Engineer: How does the starting design sit on its target, the molybdenum transporter regulator ModE from Neisseriaceae?

Target, possibly a single domain: MKTSARNQLVGTVKSIKHGAVNDEIIVTLSGGQELAATITCDSREYLELKEGKPVVALIKSTSVIIATDAAHIKLSARNRLTGTISNISRGAVYSLVEIDLGNDVSIIAGITIESSDGLDLHVGQTATALFKAGSVILGVPA

Starting minibinder, 66 residues: GSEFKVFDGEPELQRENAAALKETGKSAAEIVEIRVAGITSPVEKEIMRDLWASVMKRVLAKLAAQ

This is the structural model for those sequences.
């Protein structure tokens, strides 16, 4: 697994909140979890998004931050998905941490070795994946 | 295969996949299979295979036009 690895999550559009420049798309994933994507209004029109439409969400592993307790949960990240660490694969620069969100949905975070060591991560540990709505790329079948 | 529409992020996806072709020397089809290898659901794997195939088709078209 490399830092270019992407999370590839299948879901459906739950709701759309329209803005002046950007729209917020809430996606229900195949396991029932929800994520938010912020895309331009032009992209929403191009993709023809509406409630119930099948979508795929792509998120870079390195855009995902891990928090292991409430004191370390930070920031304006719109997406906060809690699960159980199911795998840790240590590389030279990055560790790839897989978090099982339940119902056959997982998310991978690519974090630095320094961060991984500082968090003292273990398989079986509860962890929260944090990522911005703007970091989500959406695709739809034509 | 089905075509996929990707917007706002497709140039980034195209750059990554063009680099993967150059760095690995693998075919577009081989790279698609690498990207979907970890997906266990056959339905989801096929959906993602179509996505990456669509992206790769556009990458190859751009390279051929150079």
């Amino acid at each position: 697994m490399k830092t270019s690895a992407r999370n590839q999550l299948v879901g459906t559009v739950k709701s759309i909140k329209h803005g002046a420049v950007n729209d917020e798309i809430i996606v229900t994933l195949s396991g029932g979890q929800e994520l938010a994507a912020t895309i331009t209004c032009d992209s929403r029109e191009y993709l023809e998004l509406k409630e119930g439409k099948p979508v795929v969400a792509l998120i870079k592993s390195t855009s995902v931050i891990i928090a292991t307790d409430a004191a370390h949960i930070k920031l304006s990240a719109r997406n906060r998905l809690t699960g159980t660490i199911s795998n840790i694969s240590r590389g030279a620069v990055y560790s790839l941490v897989e978090i099982d969100l339940g119902n056959d949905v997982s998310i991978i975070a690519g974090i630095t070795i320094e961060s991984s060591d500082g968090l003292d991560l273990h398989v079986g540990q509860t962890a929260t994946a944090l990522f911005k709505a703007g970091s989500v790329i959406l695709g739809v079948p034509a | 295969g089905s075509e996929f529409k990707v917007f706002d992020g497709e140039p980034e996806l195209q750059r990554e996949n063009a680099a993967a072709l150059k760095e690995t020397g693998k075919s577009a089809a081989e790279i698609v299979e690498i990207r979907v290898a970890g997906i266990t659901s056959p339905v989801e794997k096929e959906i993602m295979r179509d996505l990456w195939a669509s992206v790769m088709k556009r990458v190859l078209a751009k390279l051929a036009a150079q």

Analyst: The structures and outcomes here are all computed predictions, with no measurement behind them. The binder's short strand pairs with the target around V140, and binder D8 hydrogen-bonds to target T40 and S43. Helix 1 sets glutamates against target R6 and K60, while helix 3 covers target Q8, V10, V56 and L58.

Engineer: With that as the template, what does I39D do?

Analyst: Binder I39, in a loop, only grazes target Q8. Predicted binding is greatly reduced. The mutant has no reliable placement, perhaps because aspartate puts a charge where a nonpolar group fits.

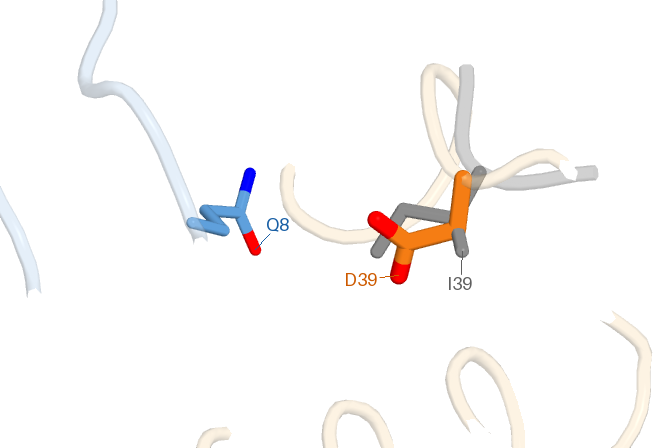
I39D overlaid on the template's pose near target Q8, with the old side chain gray, the new one orange and target residues blue. Here and below, any dashes link polar atoms that lie close in one sampled model; the text counts only contacts that most of the models share.

Engineer: What about E12H, in helix 1?

Analyst: Binder E12 forms salt bridges with target R6 and K60. The mutation is computed to be strongly unfavorable, leaving the binding mode uncertain. A mostly neutral histidine probably cannot replace an acid between two positive charges.

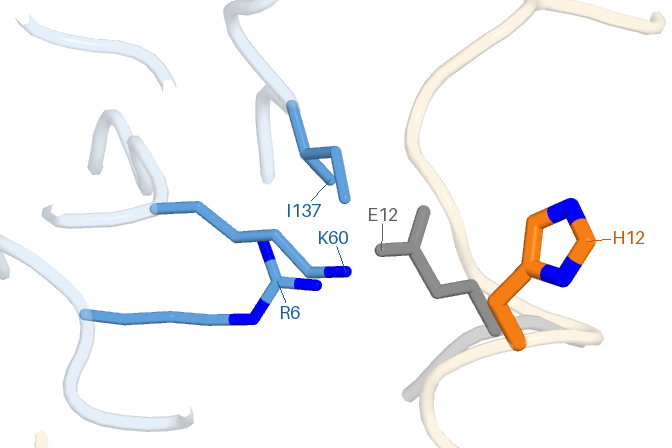
E12H overlaid on the template's pose, with target R6, K60 and I137.

Engineer: And D8H?

Analyst: From its loop, binder D8 hydrogen-bonds to target S43 and to both the backbone and side chain of target T40. Histidine is predicted to be very harmful. No convincing complex forms, and the ring likely cannot reproduce the bonds of a compact carboxylate.

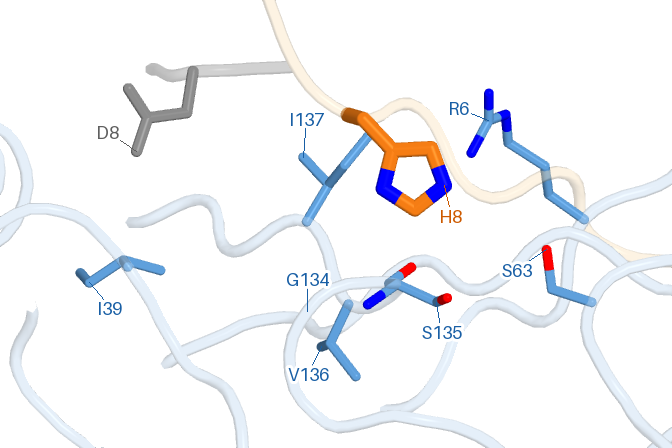
D8H overlaid on the template's pose, with target residues including R6, I39 and I137.

Engineer: How does I47Q fare in helix 3?

Analyst: Binder I47 lightly brushes target V10 and V56. Predicted binding is sharply reduced, with no dependable pose. A polar amide may be a poor neighbor for two valines.

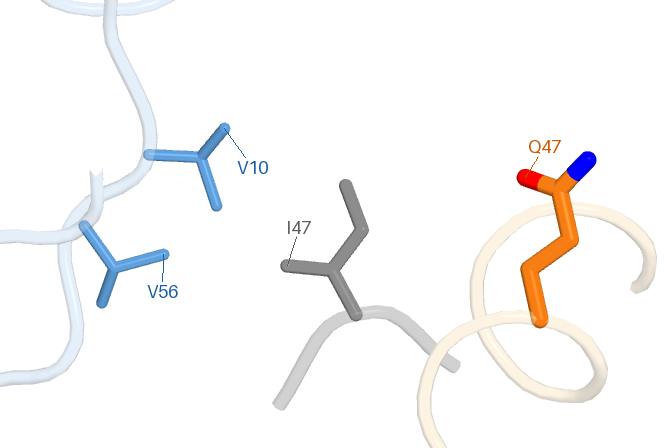
I47Q overlaid on the template's pose beside target V10 and V56.

Engineer: What happens with D8P?

Analyst: This again replaces the aspartate bonded to target T40 and S43. It is computed to be highly unfavorable, and the binder's position becomes unclear. Proline's side chain cannot hydrogen-bond, and the similar histidine result suggests that the carboxylate itself matters.

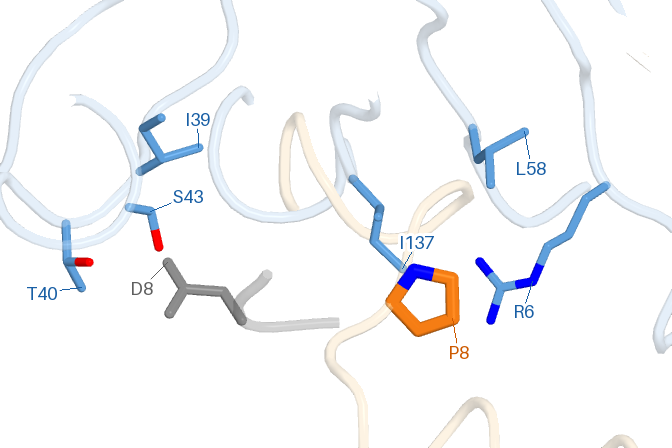
D8P overlaid on the template's pose, with target residues including I39, T40 and S43.

Engineer: What about T40K on the binder?

Analyst: Binder T40 sits in a loop with no lasting target contact. Predicted binding is improved, and this mutant becomes the template. Lysine finds no regular partner either, so the contacts don't explain the gain.

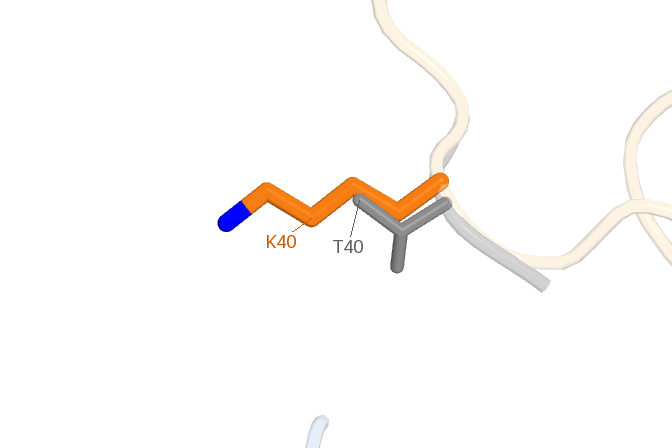
T40K, with no target residue close enough to draw.

Engineer: And E12Y on that template?

Analyst: Here binder E12 pairs with target R6. Tyrosine is predicted to be severely harmful. No trustworthy pose emerges, probably because, like histidine, it lacks the negative charge.

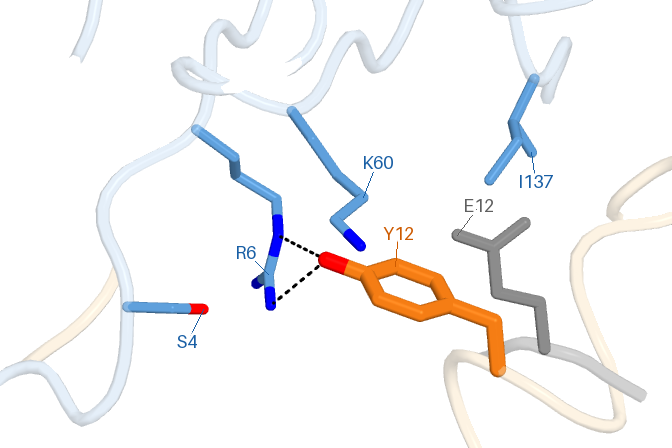
E12Y with target S4, R6, K60 and I137.

Engineer: What does E16W do, one turn along?

Analyst: Binder E16 makes salt bridges to target R6 and K60. Predicted binding is heavily reduced, and the mutant cannot be placed with confidence. Lost charge pairing is a likely cause, though tryptophan's bulk could contribute.

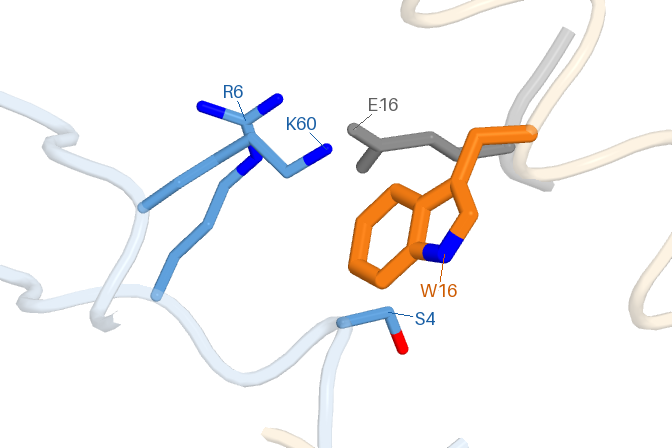
E16W overlaid on the template's pose, with target S4, R6 and K60.

Engineer: How about K5H, in the strand?

Analyst: Binder K5 lies against target Y46 and shares a backbone hydrogen bond with target V140. The change is computed to be very unfavorable, with no clear docking. Histidine may suit the strand pairing less well than a long, flexible lysine.

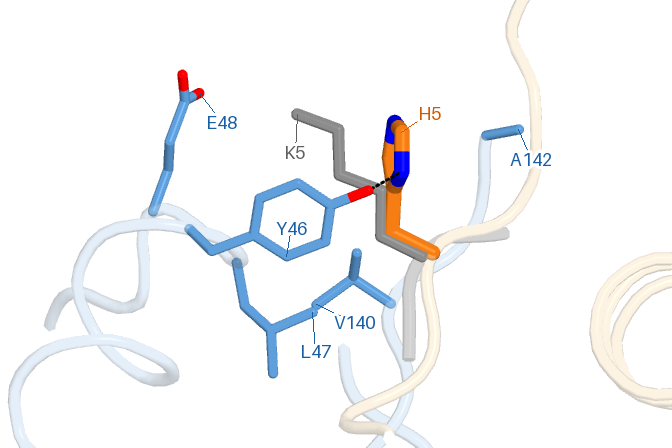
K5H with target Y46, L47, E48, V140 and A142.

Engineer: And T24E?

Analyst: Binder T24, in helix 1, just reaches target M1. Glutamate is predicted to be very harmful. The pose becomes unreliable, which so faint a contact doesn't explain.

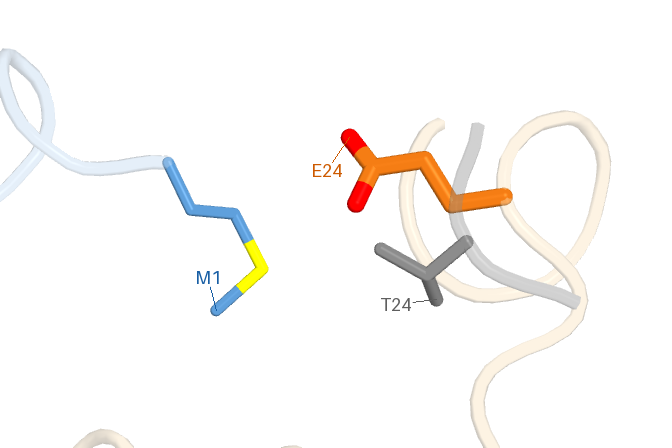
T24E overlaid on the template's pose near target M1.

Engineer: What comes of I39A?

Analyst: This trims the binder isoleucine that skims target Q8. Predicted binding is reduced. Alanine keeps no consistent contact, binder L13 leaves target L58, and binder E44 loses its hydrogen bond to target S30, although binder K5 gains a salt bridge with target E48. Taken with I39D, this suggests that isoleucine's nonpolar bulk helps seat the binder.

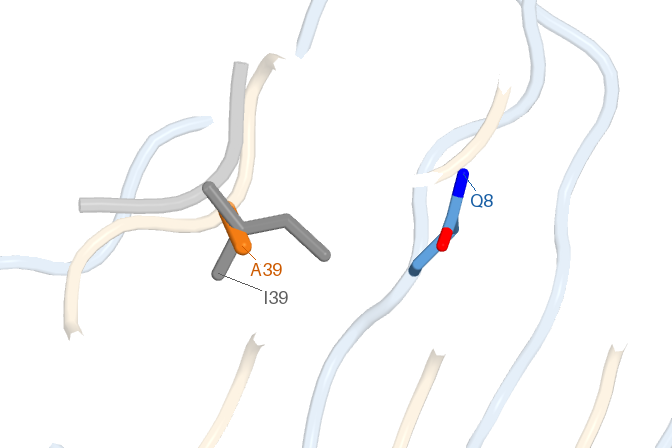
I39A beside target Q8.

Engineer: What about E12R?

Analyst: It reverses the charge of the glutamate paired with target R6, and is computed to be strongly unfavorable. The arginine only brushes target G134 and I137, and binder L13 loses contact with target R6. Repulsion may add to the cost, but all three replacements point to a need for the acid.

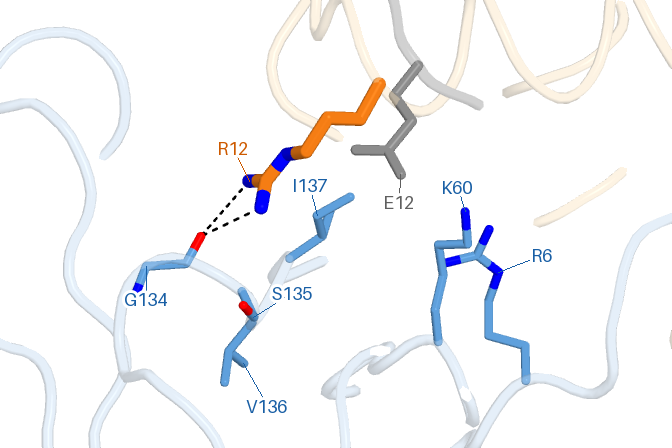
E12R with target residues including R6, K60, G134 and I137.

Engineer: And S2V, near the N-terminus?

Analyst: Binder S2 is a loop residue with no persistent target partner. Predicted binding is greatly improved, so S2V joins T40K in the template. Valine rests on target P141. Binder F7 gains contacts with target I39 and L49, plus a backbone hydrogen bond to target L138. Meanwhile binder K5 and F7 leave target Y46, and binder L51 leaves target L58. A nonpolar anchor on the proline plausibly helps the strand pair over a longer stretch.

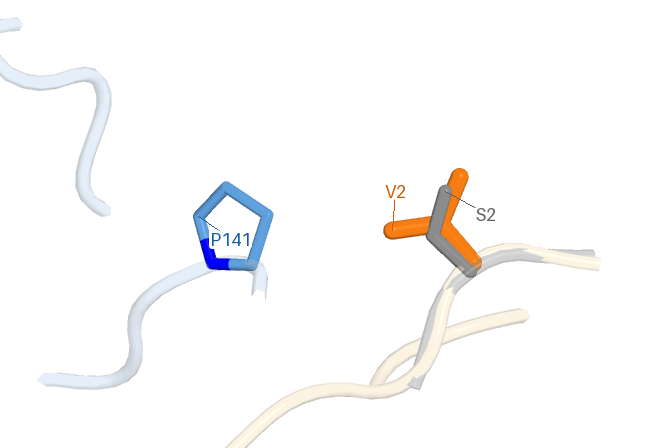
S2V beside target P141.

Engineer: How does I47W fare?

Analyst: In this template, binder I47 sits against target V10. The mutation is predicted to be harmful. Tryptophan keeps that contact and also reaches target P54 and P141, so touching more residues is not enough. The large ring may fit awkwardly.

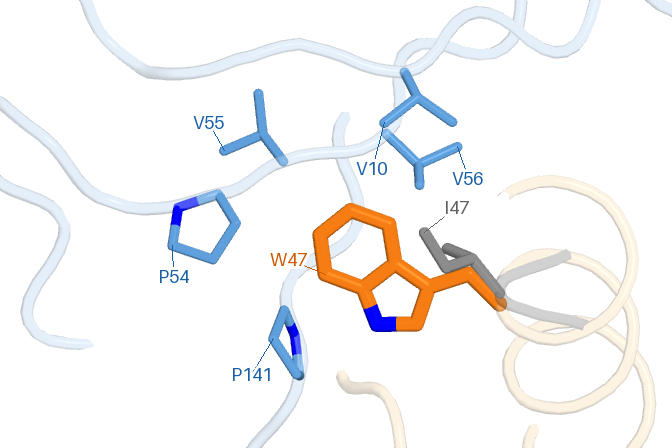
I47W with target V10, P54, V55, V56 and P141.

Engineer: And M48Y, next door?

Analyst: Binder M48 nestles against target Q8 and V56. With tyrosine, predicted binding is drastically reduced. There is no credible pose, possibly because a rigid ring cannot fit where methionine bends.

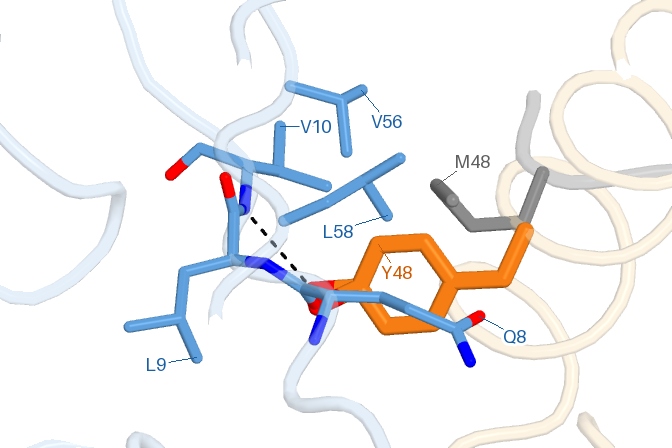
M48Y with target Q8, L9, V10, V56 and L58.

Engineer: What does I47L do?

Analyst: It swaps the isoleucine on target V10 for its isomer, and is computed to be highly unfavorable. Leucine touches target V10 and V56, but binder F4 loses target V56 and binder D8 loses its hydrogen bond to target S43. Alongside glutamine and tryptophan, this implies that isoleucine's beta-branched shape matters beyond being nonpolar.

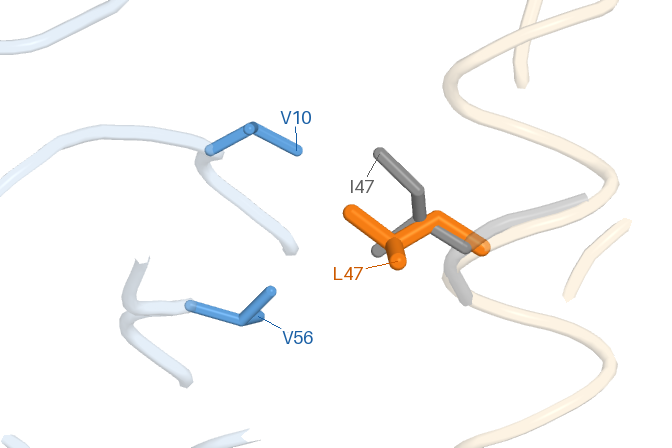
I47L beside target V10 and V56.

Engineer: What about F7G?

Analyst: Binder F7, in a loop, now contacts target I39, S43, R44, L47, L49, L138 and V140, with a backbone hydrogen bond to L138. Glycine is predicted to be helpful, and F7G enters the template. Of those contacts, only the backbone bond remains. Binder K5 shifts from target L47 to Y46, binder D8 trades its hydrogen bond with target S43 for one involving backbone, and binder I39 settles on target Q8. Removing the ring may let the loop and its neighbors sit more comfortably.

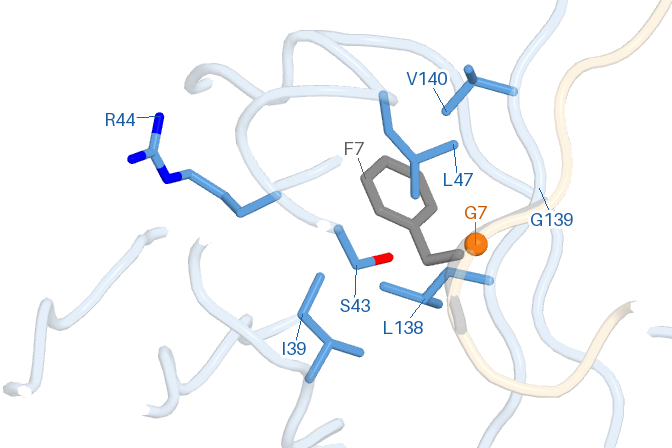
F7G with target residues including I39, S43, L47 and L138.

Engineer: And W52L?

Analyst: Binder W52, in helix 3, hydrogen-bonds to target Q8 and leans on target L58. Predicted binding is severely reduced, with no well-defined complex. Leucine lacks both the indole NH and the broad ring, and either loss could be responsible.

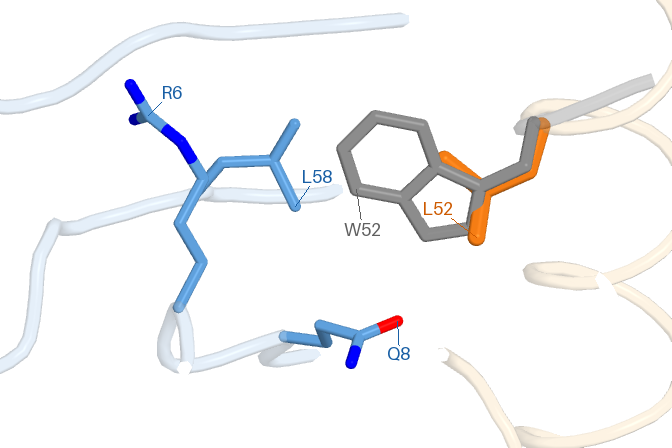
W52L overlaid on the template's pose, with target R6, Q8 and L58.

Engineer: How does E44N fare?

Analyst: Binder E44, also in helix 3, touches target V10 and hydrogen-bonds to target S30. Predicted binding is essentially unchanged, and the template keeps glutamate. Asparagine retains the V10 contact without the hydrogen bond, suggesting that the bond adds little.

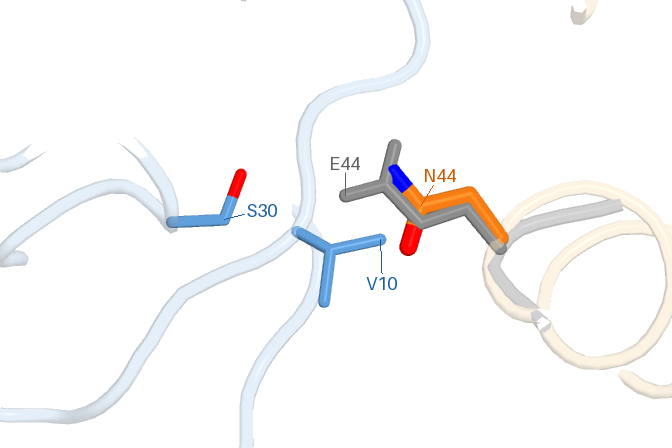
E44N beside target V10 and S30.

Engineer: Which design is best overall?

Analyst: The one carrying S2V, F7G and T40K. Its predicted binding is greatly improved over the start, and its interface is modelled with confidence.

Its sequence: GVEFKVGDGEPELQRENAAALKETGKSAAEIVEIRVAGIKSPVEKEIMRDLWASVMKRVLAKLAAQ

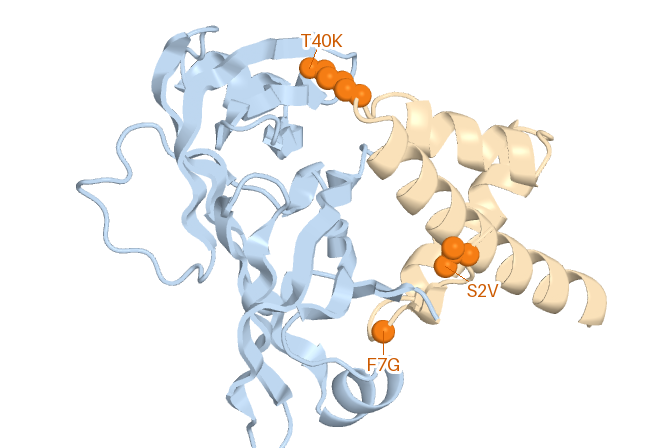
The whole final complex, with the target pale blue, the binder pale orange and the changes from the start (S2V, F7G and T40K) as orange spheres.

Engineer: So what does this target want from a binder?

Analyst: The predictions favor acids at binder positions 12 and 16, facing target R6 and K60, and aspartate at 8 for target T40 and S43. They favor backbone pairing along target L138 to A142, supported on the binder by valine at 2, lysine at 5 and glycine rather than phenylalanine at 7.

Over target Q8, V10, V56 and L58, the preferred binder residues are isoleucine at 39 and 47, flexible methionine at 48 and tryptophan at 52. Binder position 44 accepts glutamate or asparagine, while binder K40 and T24 are favored for reasons the contacts leave open.

The predictions argue against removing or reversing the charges at binder positions 8, 12 and 16, making 39 or 47 polar, enlarging 47 or 48 to an aromatic ring, and shrinking 39 or 52. At 47, even leucine is computed to be strongly unfavorable.